# Nanobody substitutions against secondary thiamine-phosphate synthase

Target, secondary thiamine-phosphate synthase: MPQRTITIATRGQGLYEFTSEAEAMVRQAGLEEGLLTIFVRHTSCSLLIQENADPDVKHDLLTFFSRLVPPSSDPSMRWIVHTLEGPDDMPAHIKSALTAVSIGVPIGEGRLVLGTWQGLYLFEHRDQPHRREIVLHISP

Starting nanobody, numbered sequentially along the chain: QVQLQESGGGLVQPGGSLRLSCAASGTTYGLLGMGWYRQAPGKERELVASIILGIFIAYAESVEGRFTISRDNVKNTLYLQMNSLKPEDTAMYYCRDTISDSWGQGTQVTVSS

Predicted structure:
Amino acid sequence: MPQRTITIATRGQGLYEFTSEAEAMVRQAGLEEGLLTIFVRHTSCSLLIQENADPDVKHDLLTFFSRLVPPSSDPSMRWIVHTLEGPDDMPAHIKSALTAVSIGVPIGEGRLVLGTWQGLYLFEHRDQPHRREIVLHISP
Amino acid sequence: QVQLQESGGGLVQPGGSLRLSCAASGTTYGLLGMGWYRQAPGKERELVASIILGIFIAYAESVEGRFTISRDNVKNTLYLQMNSLKPEDTAMYYCRDTISDSWGQGTQVTVSS
């Protein structure tokens, strides 16, 4: 019971919440206190803990990262040599390197100690749909 | 709101040098994504040089080895050192903040004998 892999089907670049799946696992574990470790088994998506109330926050985050790391076809990205897997591939690796591939969330009173507005998100950086594996691990 | 002001343009002979400056005000810290663009009469605006996160620098092929982009985060200023200038470098030069998608008003560079 201490470890589980979930799969998220993404539909392109975006933030995909999995808070309820993580909360359910923690409830089933029955631990009063502990740590949930979350690990992404990919190099072109990543993890965020971010506001889950206002969709404008997600929109603005996507806009920021797309402006910071444009497609490899953009003139400002001419320094990229890894181009054979499409214009969004190397940018996705860069965005993953700038964000987290593993995060930890404390468990207290038998639940994740998330603030009111905190959601757990997979951050998909590729344009095409993907199936993404996230490993959830509970430790005392 | 980011405001960008270019300076340092002018008339110069072929083979000469100019240093362009772009003063940023309004909110920009660290100058996360900045670039110099140019537009010659009758042509589209083209990237001359960009600097992202202080380490990812790109140059147009026509200026590589002659131009150098740099930044001073204390002064919130972006620079373009232009050496070995050619008549083909004649254009209006613009500073851009990629994050806010803001542009300066431009500074004219004219290279003629």

All structures and binding effects here were predicted by a model, and none is an experimental result.

## L53H/D101F

In the starting nanobody, L53 of CDR2 rested against target L68 and L98, while D101 of CDR3 grazed target R67. The candidate L53->H/D101->F scored below this parent. It had no reliable pose, so new contacts could not be assigned. Histidine may have been too polar for the leucine patch, and phenylalanine removed a negative charge near the arginine.

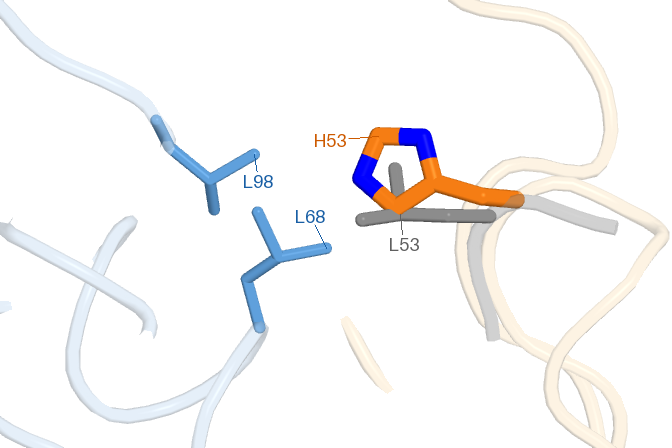
L53->H on the parent's pose near target L68 and L98, with the old side chain gray, the new one orange and target residues blue. In every panel, a dashed line is a polar contact in that particular model; only those that persist from model to model count as bonds in the text.

## L53F/F56P

L53->F/F56->P changed the same leucine along with a CDR2 ring that lay against target W79. The pair was predicted to be deleterious, and its placement was uncertain. Position 53 stayed hydrophobic but grew bulkier, while proline removed the aromatic ring and restricted the backbone, so either could have disturbed the loop.

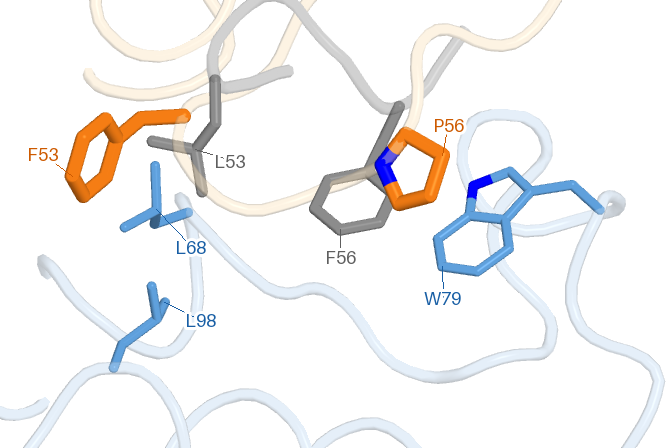
L53->F/F56->P with target L68, W79 and L98.

## L32I/S50H/L53N

Before L32->I/S50->H/L53->N, binder L32 in CDR1 touched target F64, S50 in CDR2 met target S76, and L53 lay on the target's leucines. The result was a predicted loss, with no dependable binding mode. Altered branching at 32, extra bulk at 50 and polarity at 53 were all plausible causes.

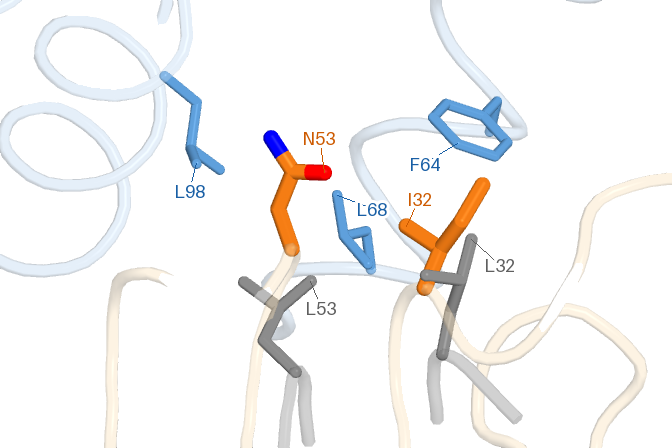
L32->I and L53->N with target F64, L68 and L98.

## T98F/D101E

Both residues replaced in T98->F/D101->E faced target R67 from CDR3, the threonine packing against it and the aspartate only brushing it. This candidate scored above the starting design and became the parent.

Binder F98 now lay against target S76, and E101 both packed on R67 and formed a salt bridge with it. Binder I52 also picked up contact with target L68. Glutamate's extra methylene probably brought the charge within reach, and the ring may have filled space beside the target loop, though neither substitution was tested alone.

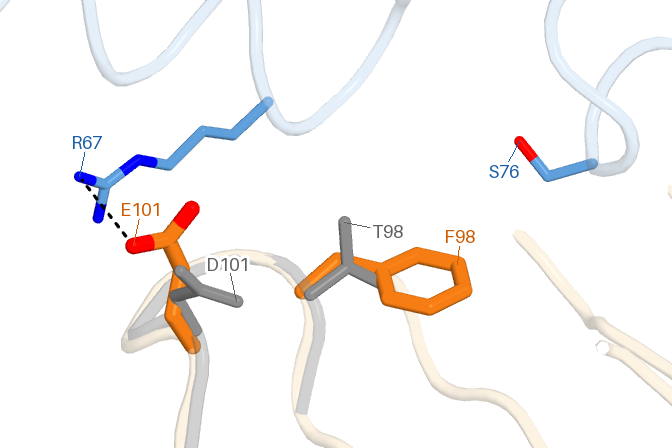
T98->F/D101->E with target R67 and S76.

## G33S/L53T

G33 in CDR1 made only glancing contact with target L68, and binder L53 by now leaned on target L98 alone. G33->S/L53->T came out as a predicted loss against the new parent. No clear pose emerged. Threonine offered less nonpolar surface than leucine, and serine may have restricted the backbone without reaching a useful partner.

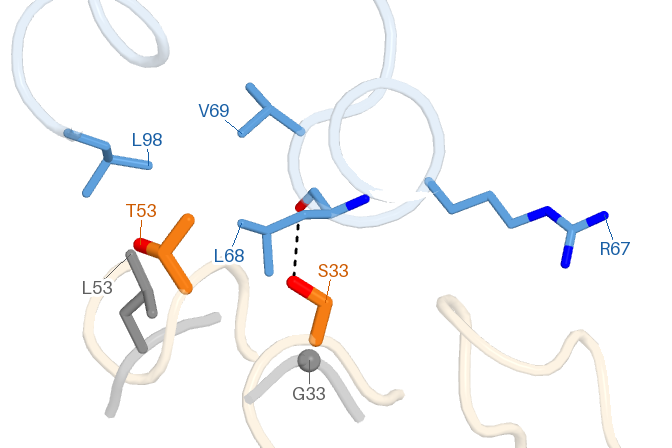
G33->S/L53->T with target R67, L68, V69 and L98.

## G33V/A58Y

The next candidate, G33->V/A58->Y, replaced that glycine and a CDR2 alanine nestled against target S76. It scored far below the parent and could not be placed with confidence. Tyrosine may have crowded the target loop, and valine's branching close to the backbone could have been awkward at 33.

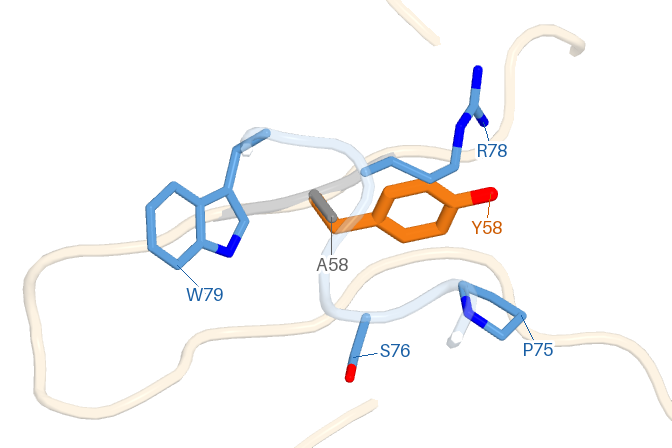
A58->Y on the parent's pose, with target P75, S76, R78 and W79.

## Y59D/I99E

Binder Y59 in CDR2 had a backbone hydrogen bond to target R78. I99 in CDR3 had one to target R67 and also packed against F64 and L68. Y59->D/I99->E was predicted to be strongly deleterious, leaving no trustworthy pose. Acids might seem suited to the nearby arginines, but those hydrogen bonds used the backbone, and a charge at 99 probably fitted poorly against the hydrophobic helix surface.

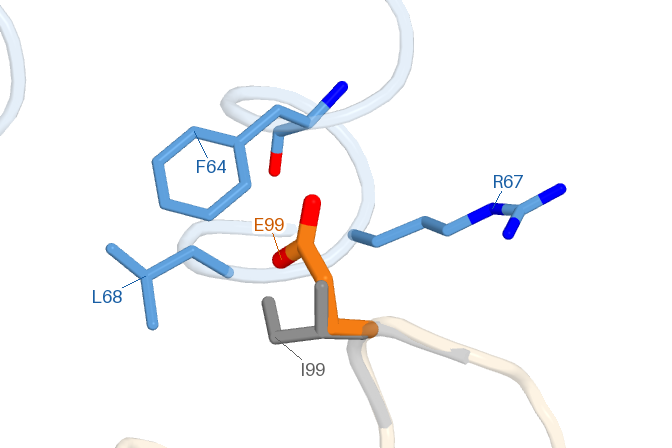
I99->E on the parent's pose, with target F64, R67 and L68.

## G33K/I52L

G33->K/I52->L changed two binder residues beside target L68, the glycine that skimmed it and the CDR2 isoleucine that packed on it. The pair gave a predicted gain and was carried forward.

K33 lay along L68 and hydrogen-bonded to both the L68 backbone and target S76. L52 kept the contact with L68, while binder L53 lost its contact with target L98. Lysine seemed to suit the site because its long hydrocarbon stem could pack while its amine reached polar partners. The new contacts pointed to K33, but L52 may have contributed too.

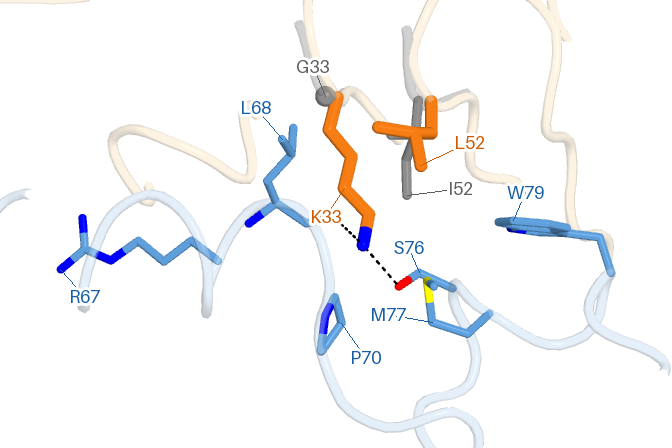
G33->K/I52->L with target R67, L68, P70, S76, M77 and W79.

## L52P/F56D

In the updated parent, binder L52 covered target L68 and F56 covered target W79. With L52->P/F56->D came a large predicted loss. The pose was unresolved, but proline could have distorted CDR2, and aspartate was likely a poor replacement for a ring against tryptophan.

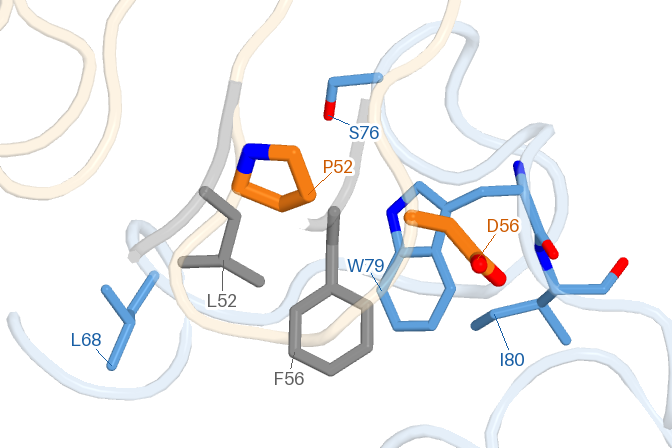
L52->P/F56->D on the parent's pose, with target L68, S76, W79 and I80.

## L52D/F56W

L52->D/F56->W addressed the same contacts with target L68 and W79. The candidate fell far below the parent in score and had no convincing pose. Keeping an aromatic at 56 was not enough here, perhaps because aspartate put a charge against L68 or because the larger ring did not fit.

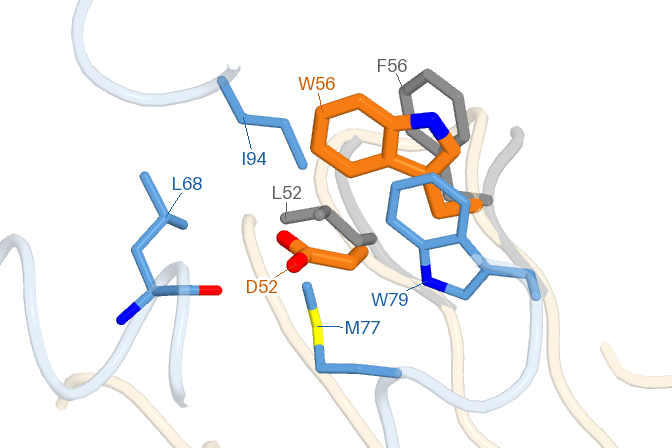
L52->D/F56->W on the parent's pose, with target L68, M77, W79 and I94.

## K33A/F98L/I99F

Binder K33 linked target L68 and S76, F98 touched S76, and I99 lay across F64, R67 and L68. The combination K33->A/F98->L/I99->F was predicted to be highly deleterious, and the model settled on no firm pose. Alanine could not supply lysine's side-chain hydrogen bonds. The CDR3 substitutions remained hydrophobic but may have had the wrong shapes.

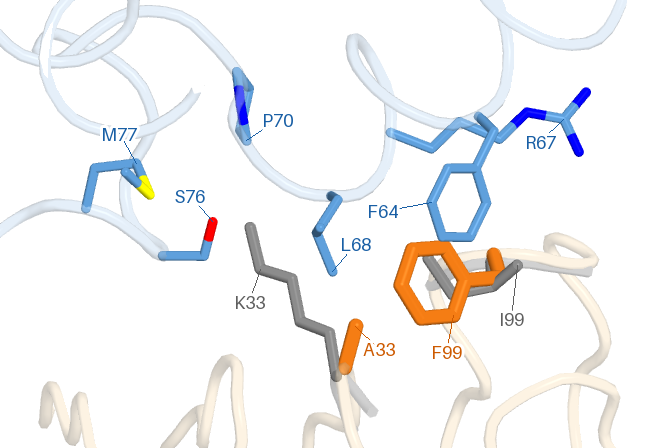
K33->A and I99->F on the parent's pose, with target F64, R67, L68, P70, S76 and M77.

## K33N/E101K

K33->N/E101->K replaced the lysine bonded to target L68 and S76, along with the glutamate paired with target R67. A steep predicted loss followed, without a reliable placement. Asparagine was probably too short to make the same bonds, and lysine at 101 would be expected to repel the arginine.

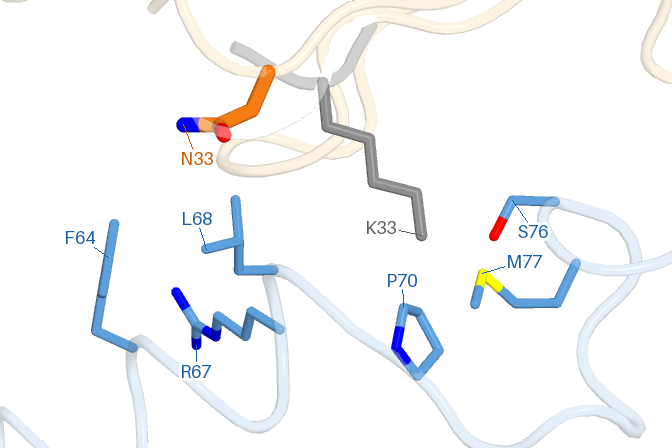
K33->N with target F64, R67, L68, P70, S76 and M77.

## K33D/L52V

Both binder residues changed in K33->D/L52->V had packed against target L68, with the lysine also supplying its hydrogen bonds. The candidate scored far below the parent, and its binding mode stayed uncertain. Aspartate lacked lysine's reach and donor group, while valine may have fallen short of L68.

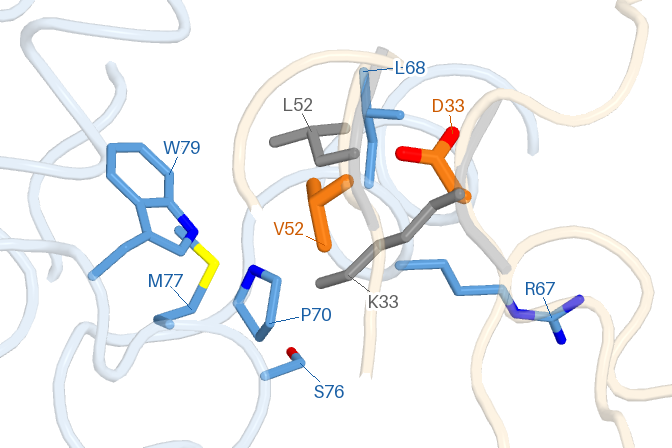
K33->D/L52->V on the parent's pose, with target R67, L68, P70, S76, M77 and W79.

## K33H/S50R

Binder S50 sat against target S76, which K33 also reached from beside L68. For K33->H/S50->R, the prediction was a large loss.

The nanobody adopted a different pose, in which H33 touched target L62 and hydrogen-bonded to T63, while R50 packed against target D127 and formed a salt bridge with it. A shorter residue at 33 and a bulky one at 50 may have been incompatible with the original site, and the new contacts apparently did not compensate.

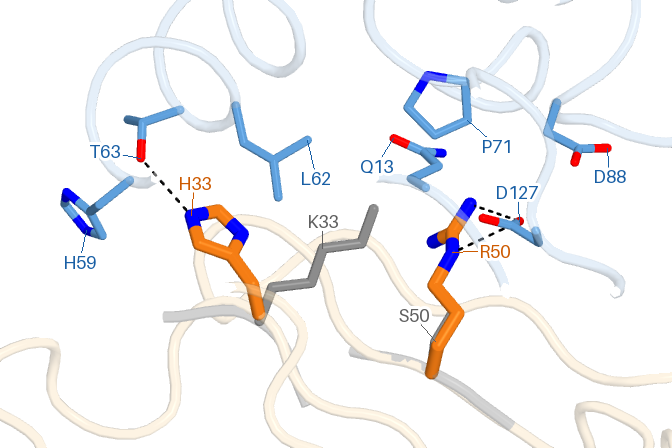
K33->H/S50->R with the parent laid onto the new pose, showing target Q13, H59, L62, T63, P71, D88 and D127.

## Y29F/M34I/I57K

Binder Y29 and M34 in CDR1 had no consistent target contact, and I57 in CDR2 only grazed target W79. Y29->F/M34->I/I57->K was predicted to be beneficial and replaced the parent.

F29 and I34 still made no steady contact, K57 remained marginal to W79, and binder S50 lost its packing on target S76. The contacts did not explain the gain, although an indirect effect on loop shape was possible.

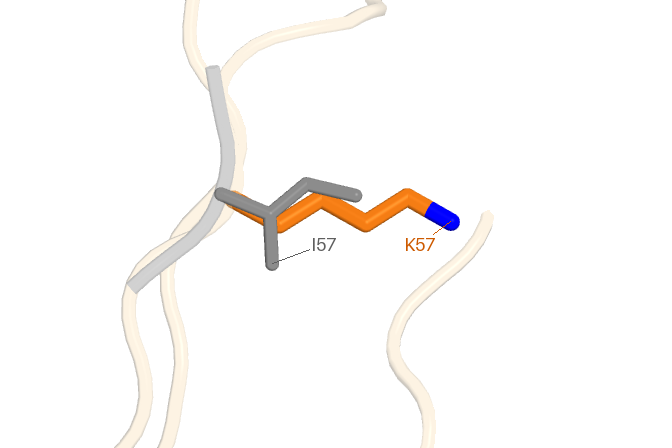
I57->K, with no target residue close enough to be drawn.

## The resulting design

That last candidate was the best overall, carrying Y29->F/G33->K/M34->I/I52->L/I57->K/T98->F/D101->E. It scored far above the starting nanobody, with moderate confidence in its predicted interface.

Final sequence: QVQLQESGGGLVQPGGSLRLSCAASGTTFGLLKIGWYRQAPGKERELVASILLGIFKAYAESVEGRFTISRDNVKNTLYLQMNSLKPEDTAMYYCRDFISESWGQGTQVTVSS

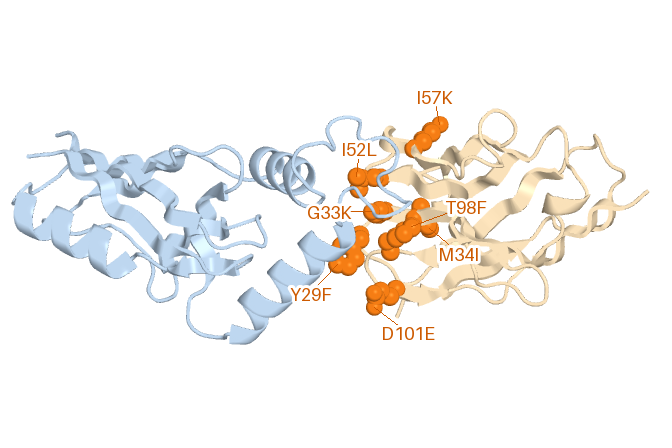
The final complex, with the target pale blue, the nanobody pale orange and side chains that differ from the start as orange spheres.

## What this target wants from a binder

The predictions favored hydrophobic coverage of the target's helical F64 and L68, supplied by binder L32, L52 and I99. Next to that patch, they favored a long hydrogen-bond donor at binder position 33, where lysine reached the L68 backbone and S76. They also favored an acid at 101 long enough to pair with target R67, which I99 additionally held through a backbone hydrogen bond.

On the neighboring target loop, the preferred design placed F56 against W79, framework L47 against P75 and S76, and both F98 and the small A58 against S76. The backbone of binder Y59 bonded to target R78.

The predictions disfavored candidates with shorter replacements for K33, acids at 52, 56 or 99, proline in CDR2, bulk at 50 or 58, or a positive charge at 101. Every candidate replacing binder L53 also lost ground, although that residue ended without a clear packing role. Because all substitutions were tested in combination, these single-position preferences remain inferences.